# Nanobody recognition of a VapC ribonuclease surface: effects of side-chain changes

## The surface and the starting binder

The nanobody covers a patch of the target built mostly from helices, with a greasy hollow on one side and a cluster of lysines on the other. The target is the ribonuclease VapC from *Candidatus* Woesearchaeota archaeon; VapC proteins are typically the toxin halves of toxin–antitoxin pairs. Everything below, structures and binding outcomes alike, was computed, and nothing was measured at the bench.

Target sequence: MESKICLDTDVVVNFLRGNKQEAEFIRSKEESADLAITYITLFELYYGAYKSSKKKDNVEAISNFLNRIKILNFTEESTRKAGELLAKLEKEGNIIEFRDLLIGTIALVDNYSMKTGNIKHFSKIDGLKILT

Starting nanobody: QVQLQESGGGLVQAGGSLRLSCAASRSIDRFNEMNWYRQPPGMQRELVATITSNGAIFYADSVKGRFTISRDRARNTVYLQMNSLKPEDTGVYYCNAVYREHIWEPKEDYWGQGTQVTVSS

Predicted complex (target, then binder):
Amino acid sequence: MESKICLDTDVVVNFLRGNKQEAEFIRSKEESADLAITYITLFELYYGAYKSSKKKDNVEAISNFLNRIKILNFTEESTRKAGELLAKLEKEGNIIEFRDLLIGTIALVDNYSMKTGNIKHFSKIDGLKILT
Amino acid sequence: QVQLQESGGGLVQAGGSLRLSCAASRSIDRFNEMNWYRQPPGMQRELVATITSNGAIFYADSVKGRFTISRDRARNTVYLQMNSLKPEDTGVYYCNAVYREHIWEPKEDYWGQGTQVTVSS
């Protein structure tokens, strides 16, 4: 069974900026794994691009990248799961960033493992496998 | 420019308590997160506790239940309450603040000078 890997925003940015470690990871997985991002990540990429000094270049880099990967939706199922998890965490006094909640639950519901440089934030999402 | 100044370190016997403070020269509301790190003698610097801008808190497993991170926005200060101290908690404790305007910009890390904590057996 091929791995299903969801890339967090920081991994994508590092790849697009030419970071060797991220480039090696993505290249090694493109032929053997189902690589995806969420629309939450896509939003963050565009938001950051339009705030950057290289708006046009960064927007173009995002567009080119989208030809190589799958984009996971925020569906009714993942919406319901995110609401359930947020309520549980709040009851436990355990605050989570909204972006981490959404990205992680979308990946969880679609049976994707999470590749991120922000491991501690996603560890609050029970059942989500986090790649190192 | 941001300056961070730790205080509250010292010598304490095992089982004792210390409260570390990290005073920032600017509003702490601007940072994505603020952290406490420690560097035990002869070892690498390790993360101890995190508080994010929206208040999410993380602890290293070795300190859970004993240490509490908190902040006072009015004083631009982050605290680390350290209870039930063990000799293994000995090290230089550093305050760290992280700023990133957006994901395409590099993170900016600001570090204090550190404060020594020594826990005697």

Residues are numbered sequentially along each chain, not by an antibody scheme. In the starting model, the third binder loop (CDR3) filled the hollow. Binder Trp104 lay against target Val13, Leu16, Arg17, Gly48, Ala49, Asn58 and Ile62, and hydrogen-bonded to the backbone of Leu45; its own backbone hydrogen-bonded to Arg17. Binder Ile103 packed beside it on Thr9, Asp10 and Val13, His102 hydrogen-bonded to the backbone of Gly48, and Glu101 formed a salt bridge with Lys51. On the lysine side, binder Glu33 (CDR1) paired with target Lys120, which also met binder Leu47 and Thr50. Binder Phe58 (CDR2) covered Lys120, His121 and Lys124, Thr52 hydrogen-bonded to Glu97, and Ala56 touched Ile95.

Each mutant below was compared with the baseline, meaning the best design up to that point.

## T50F + G55A

Here is the call for T50F + G55A: predicted binding was flat, and the baseline stayed as it was. Both changes lay in CDR2. Thr50 had packed on target Lys120; Phe50 reached His121 as well. Position 55 only grazed Ile95 before and after. Binder Asn35 and Tyr37 gained hydrogen bonds to Lys120, but Phe58 lost its packing on Lys120 and His121, and Ala56 its packing on Ile95. The larger ring probably took over contacts that Phe58 already supplied.

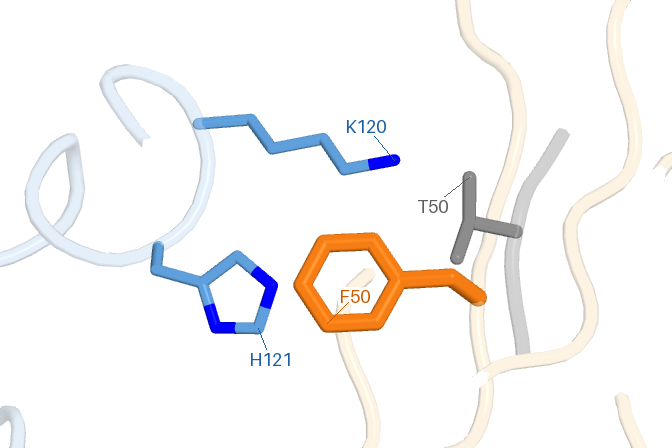
Close-up of T50F, with the old side chain in gray, the new one in orange and target residues Lys120 and His121 in blue. The close-ups each come from a single predicted structure, whose polar contacts are dashed; the discussion ignores those that don't recur across predictions.

## I57L + I103V

Two changes were made to the binder, I57L + I103V, and the predicted outcome was no change; neither was carried forward. In CDR3, Val103 kept the packing on target Thr9 and Val13 but gave up Asp10, as expected of a slightly smaller greasy side chain. In CDR2, the backbone of residue 57 gained a hydrogen bond to Lys124, and Asn54 gained one to Glu97. These gains and losses may simply have offset each other.

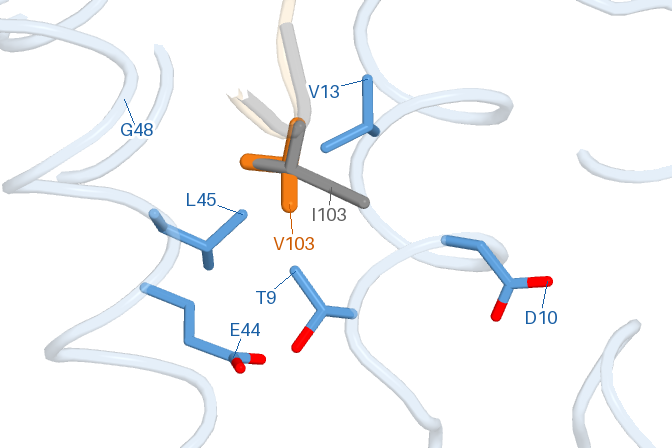
Close-up of I103V beside target residues Thr9, Asp10, Val13, Glu44, Leu45 and Gly48.

## S53E + H102P

For the S53E + H102P mutant, binding probably deteriorated, and by a large margin, so the baseline stood. Ser53 had sat at the edge of target Glu97, while His102 had hydrogen-bonded to the Gly48 backbone and packed on Gly48, Lys51 and Ser52. The mutant's modelled placement was too uncertain to read new contacts. One likely factor is that proline's side chain cannot form the hydrogen bond histidine had made; a second acid near Glu97 may also have been unwelcome.

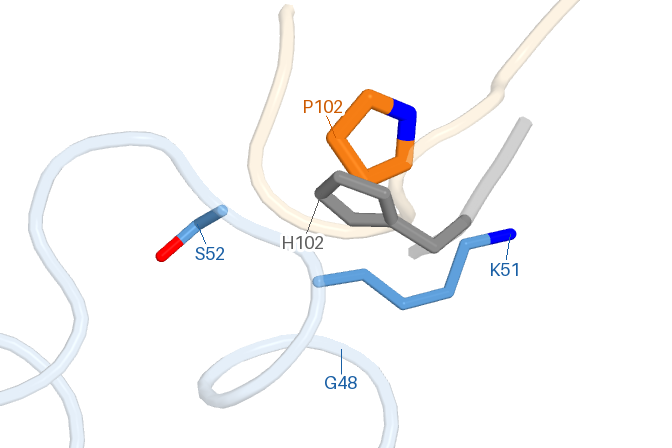
Close-up of H102P beside target residues Gly48, Lys51 and Ser52.

## G55M + W104H

G55M + W104H in the binder was likely a far poorer binder than the baseline, which was kept. Gly55 had contributed little, brushing target Ile95. Trp104 had filled the hollow between Val13 and Ile62. No dependable pose emerged for the mutant. Histidine is smaller and more polar than tryptophan, so it probably suited this greasy pocket poorly, although the methionine cannot be cleared of blame.

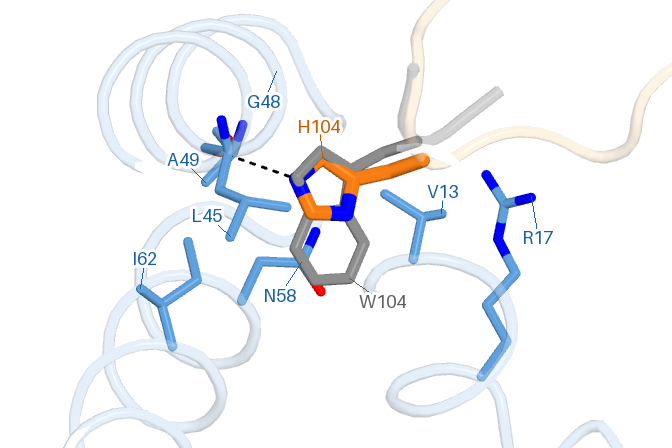
Close-up of W104H beside target residues Val13, Arg17, Leu45, Gly48, Ala49, Asn58 and Ile62.

## E33W + F58W

What E33W + F58W did to predicted binding was weaken it greatly, and the baseline was unchanged. Both positions faced the target's lysine cluster: Glu33 through its salt bridge with Lys120, Phe58 by packing on Lys120, His121 and Lys124. The model did not settle on a trustworthy arrangement. Replacing Glu33 removed the negative charge opposite Lys120, a plausible cost, but the pair cannot be separated.

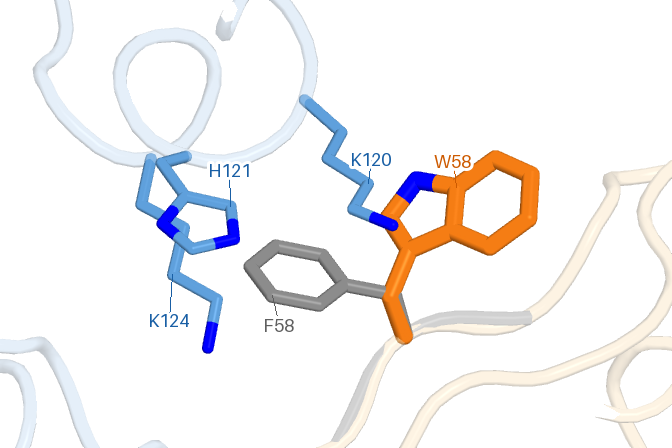
Close-up of F58W, laid onto the earlier design's pose, with target residues Lys120, His121 and Lys124.

## E33Q + F58P

The E33Q + F58P mutant behaved as a severely compromised binder in the predictions and was set aside. Gln33 is close to glutamate in size but uncharged, so it could not keep the salt bridge with target Lys120. Pro58 offered no aromatic ring to cover Lys120, His121 and Lys124. Either loss could have contributed; the pose was too unsure to show which mattered more.

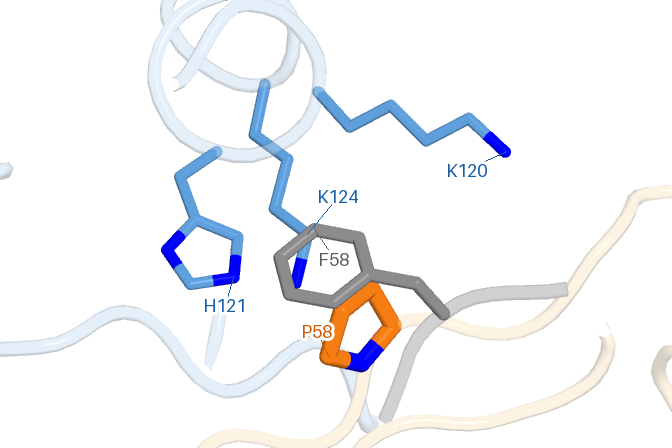
Close-up of F58P beside target residues Lys120, His121 and Lys124.

## T50Y + S53G

Here is the call for T50Y + S53G: predicted binding was down, clearly though not drastically, and the baseline held. Tyr50 packed on target Lys120 and His121, where Thr50 had met only Lys120. Asn35 and Asn54 gained hydrogen bonds to Lys120 and Glu97, and Ala56 packed on Ile96. Against that, Phe58 lost its packing on Lys120 and His121, and His102 lost its hydrogen bond to the Gly48 backbone. Gly53 made no lasting contact. The new ring probably displaced existing contacts more than it added to them.

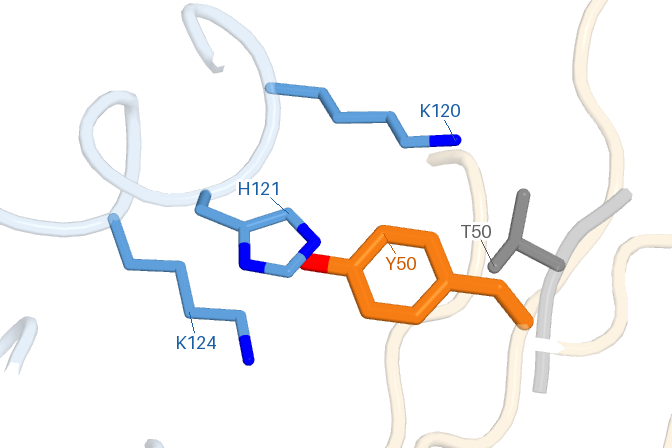
Close-up of T50Y beside target residues Lys120, His121 and Lys124.

## N54Y + E105P

Two changes were made to the binder, N54Y + E105P, and the predicted outcome was a steep decline; the baseline remained. Asn54 had skirted target Ile95, Ile96 and Glu97, and Glu105 had only grazed Arg17. Neither was a major contact, so lost contacts alone do not explain the size of the drop. Proline's rigidity in CDR3 may have disturbed the loop, but no firm pose was available to test that.

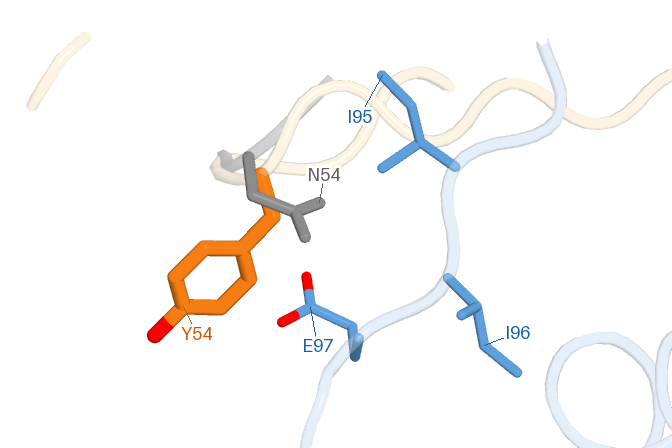
Close-up of N54Y, laid onto the earlier design's pose, with target residues Ile95, Ile96 and Glu97.

## E33L + T52S + I57L + F58I

For the E33L + T52S + I57L + F58I mutant, binding probably deteriorated badly, and nothing was carried forward. The set touched the Glu33 salt bridge with target Lys120, the Thr52 hydrogen bond to Glu97 and the Phe58 packing on the lysine cluster. I57L had accompanied a neutral result earlier, so it is a less likely culprit. Losing both the charge at 33 and the ring at 58 is a reasonable explanation, though the pose was unresolved.

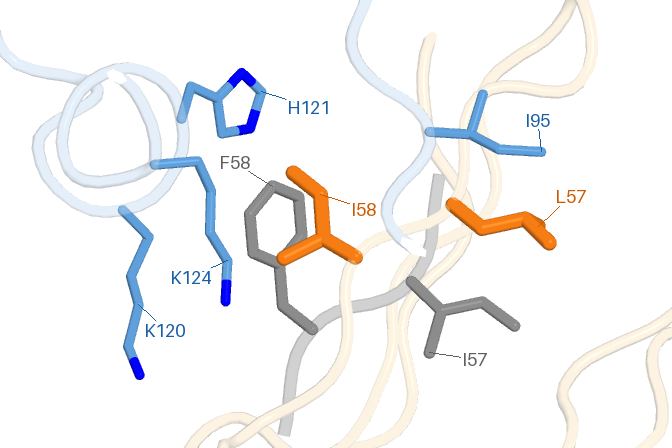
Close-up of F58I and I57L beside target residues Ile95, Lys120, His121 and Lys124.

## I57E + E101D

I57E + E101D in the binder was likely a better binder than the baseline, and both changes were carried forward. The backbone of residue 57 now hydrogen-bonded to target Lys124, which Ile57 had only brushed. Asp101, one carbon shorter than glutamate, kept the salt bridge with Lys51. An acid at 57 probably suited the nearby lysines, but the two changes were not tested apart.

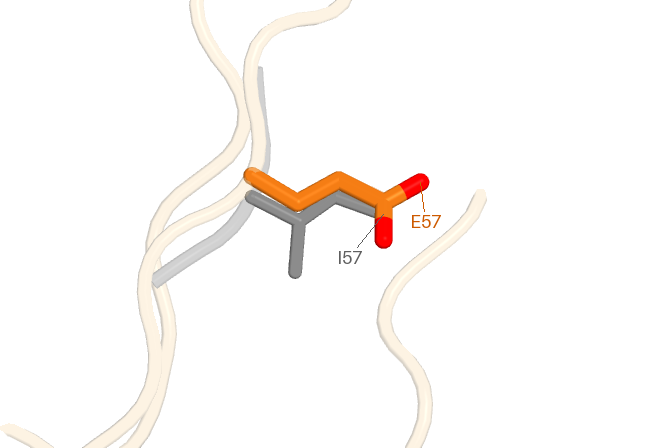
Close-up of I57E, where no target residue lies close enough to be drawn.

## F58Y + H102N

What F58Y + H102N did to predicted binding was strengthen it, and the pair joined the baseline. Tyr58 kept all the packing on target Lys120, His121 and Lys124 while adding a polar hydroxyl. Asn102 kept the hydrogen bond to the Gly48 backbone and the packing on Gly48, though not the contacts with Lys51 and Ser52. The backbone of Asp101 gained a hydrogen bond to Lys51. Tyrosine probably fits a partly charged surface better than phenylalanine, but the share owed to each change is unknown.

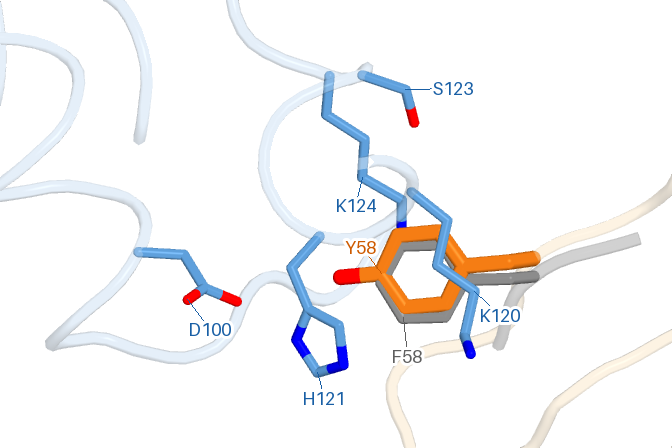
Close-up of F58Y beside target residues Asp100, Lys120, His121, Ser123 and Lys124.

## T52N + W104F

The T52N + W104F mutant behaved as a severely compromised binder in the predictions, leaving the baseline alone. Asn52 kept the hydrogen bond to target Glu97 and packed on it too. Phe104 still packed on Leu16, Gly48, Ala49 and Asn58, but lost Ile62 and the hydrogen bonds to Arg17 and the Leu45 backbone. Phenylalanine lacks tryptophan's ring nitrogen and is smaller, which probably accounts for part of the loss.

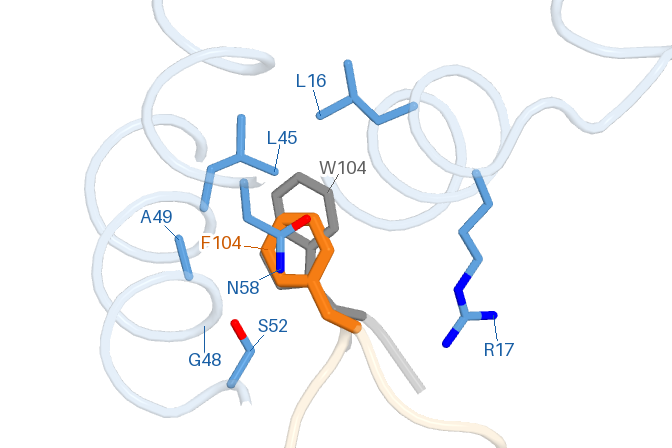
Close-up of W104F beside target residues Leu16, Arg17, Leu45, Gly48, Ala49, Ser52 and Asn58.

## S53K + N54G + I103V + E105D

Here is the call for S53K + N54G + I103V + E105D: predicted binding was up, and all four changes entered the baseline. Gly54 formed a backbone hydrogen bond to target Glu97, where Asn54 had packed. Lys53 stayed at the edge of that same acid, a favorable charge pairing in principle. Val103 kept Thr9 and Val13 but released Glu44 and Leu45, and position 105 had no steady contact either way. Thr52 gained packing on Glu97, and Tyr58 a hydrogen bond to the His121 backbone. The improvement belongs to the set.

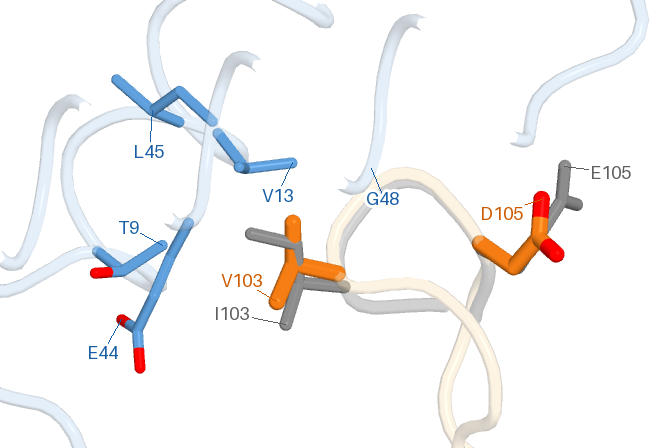
Close-up of I103V and E105D beside target residues Thr9, Val13, Glu44, Leu45 and Gly48.

## A56P + D101N

Two changes were made to the binder, A56P + D101N, and the predicted outcome was a large decline; the baseline stayed. Pro56 packed on target Ile95, Ile96 and Glu97, more than Ala56 had. Asn101 kept the backbone hydrogen bond to Lys51 but, being uncharged, not the salt bridge. Tyr58 also lost its hydrogen bond to the His121 backbone. The missing charge is a likely contributor, and extra packing at 56 evidently did not compensate.

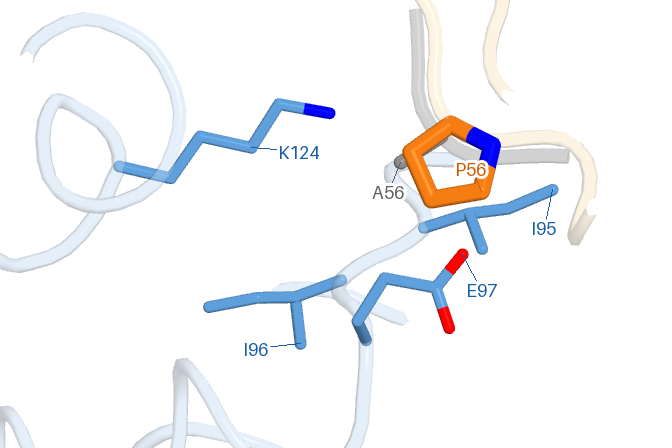
Close-up of A56P beside target residues Ile95, Ile96, Glu97 and Lys124.

## G54P + E57G

For the G54P + E57G mutant, binding probably deteriorated sharply, and the baseline was retained. Pro54 packed on target Glu97 but lost the backbone hydrogen bond, consistent with proline having no backbone N–H to offer. Gly57 kept its backbone hydrogen bond to Lys124 while shedding the acid's charge. Both losses are plausible causes.

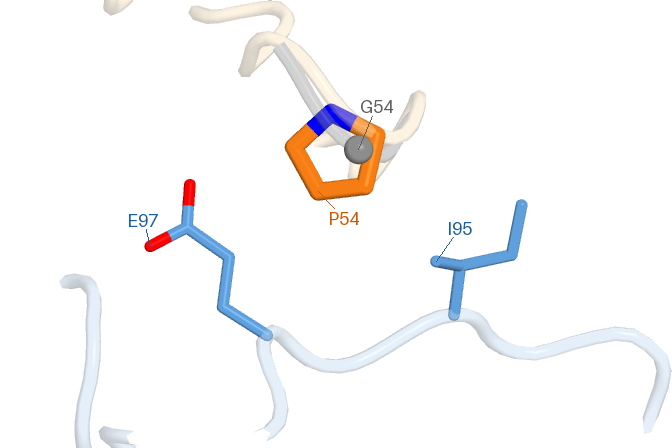
Close-up of G54P beside target residues Ile95 and Glu97.

## E57G + Y58S

E57G + Y58S in the binder was likely a far poorer binder than the baseline, which did not change. Ser58 hydrogen-bonded to target Lys124 but gave up the packing on Lys120, His121 and Lys124. The backbone of Gly57 turned from Lys124 to the backbone of Ile95, and Thr50 lost Lys120, while Asn35 gained a hydrogen bond to it. A small side chain probably could not replace the broad tyrosine ring.

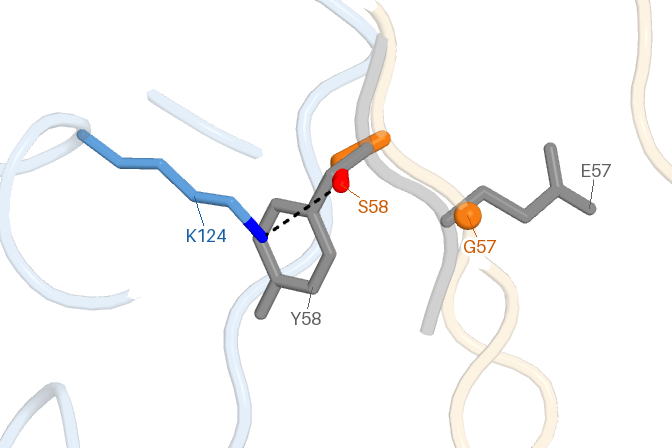
Close-up of Y58S and E57G, with the old binder laid onto the new pose, beside target residue Lys124.

## Y58A + N102G

What Y58A + N102G did to predicted binding was weaken it greatly; the baseline was kept. The pair stripped side chains from both halves of the interface: the ring over target Lys120, His121 and Lys124, and the amide bonded to the Gly48 backbone. Neither alanine nor glycine can supply these contacts, which probably explains much of the fall, though the new pose was unreliable.

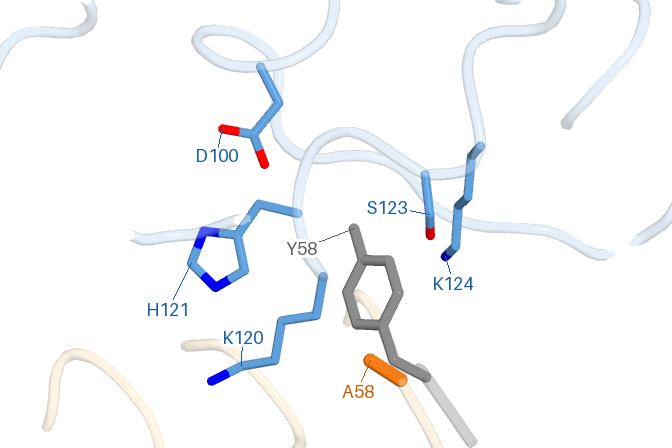
Close-up of Y58A beside target residues Asp100, Lys120, His121, Ser123 and Lys124.

## A56S + Y58A

The A56S + Y58A mutant behaved as a severely compromised binder in the predictions, and neither change was adopted. Ser56 still packed on target Ile95. Ala58, by contrast, merely grazed Lys124, having lost the packing and the hydrogen bond to the His121 backbone. A new hydrogen bond from Asn35 to Lys120 did not make up for this. The missing ring is the likelier cause.

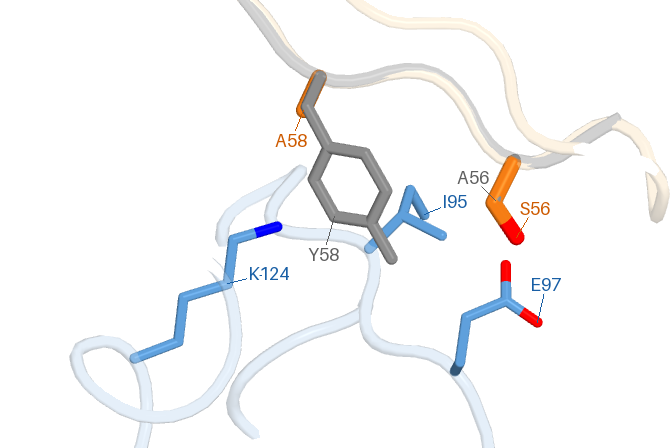
Close-up of A56S and Y58A, with the old binder laid onto the new pose, beside target residues Ile95, Glu97 and Lys124.

## The best design

The overall best was the baseline reached with S53K + N54G + I103V + E105D, which also carried I57E, E101D, F58Y and H102N. It was predicted to bind far better than the starting nanobody, with a confidently modelled interface.

Best nanobody: QVQLQESGGGLVQAGGSLRLSCAASRSIDRFNEMNWYRQPPGMQRELVATITKGGAEYYADSVKGRFTISRDRARNTVYLQMNSLKPEDTGVYYCNAVYRDNVWDPKEDYWGQGTQVTVSS

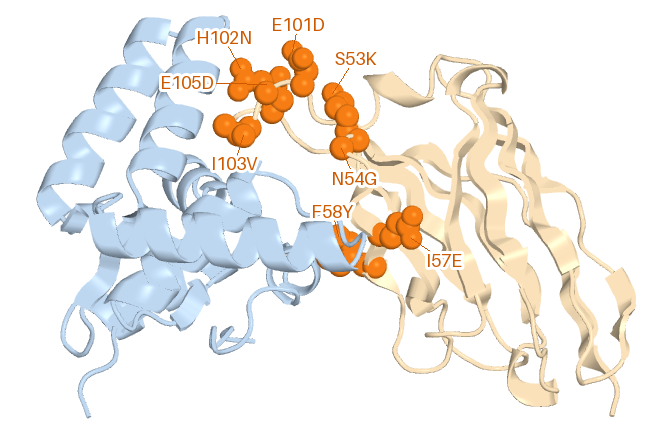
The whole final complex, with the target in pale blue, the binder in pale orange and the side chains that differ from the start as orange spheres.

## What this target wants from a binder

The predictions favor a binder that fills the hollow with CDR3 and meets the lysines with acids and an aromatic ring. Most lessons come from combined changes, so they are leanings rather than proofs.

In the hollow, position 104 favors tryptophan: both histidine and phenylalanine accompanied large losses. Position 103 needs only a modest greasy side chain, and valine served in place of isoleucine. Position 102 favors a side chain that can hydrogen-bond to the target's Gly48 backbone; asparagine did so, while proline and glycine came with failures. Position 101 favors an acid for Lys51, and the shorter aspartate sufficed.

Facing the lysines, position 58 favors a tyrosine. Phenylalanine was workable, but tryptophan, proline, isoleucine, serine and alanine all appeared in much poorer mutants. Glutamate at 33 is best kept for Lys120, although each of its replacements was tested alongside a change at 58. Glutamate at 57 appears helpful, leucine seemed neutral, and glycine occurred only in poor pairs.

Near the target's Glu97, threonine at 52 and glycine at 54 suit the modelled hydrogen bonds, and lysine at 53 is a more sensible choice than another acid. A larger ring at 50 brought no gain. The main things to avoid are proline in the contact loops, loss of charge opposite the lysines, and shrinking the aromatic side chains at 58 and 104.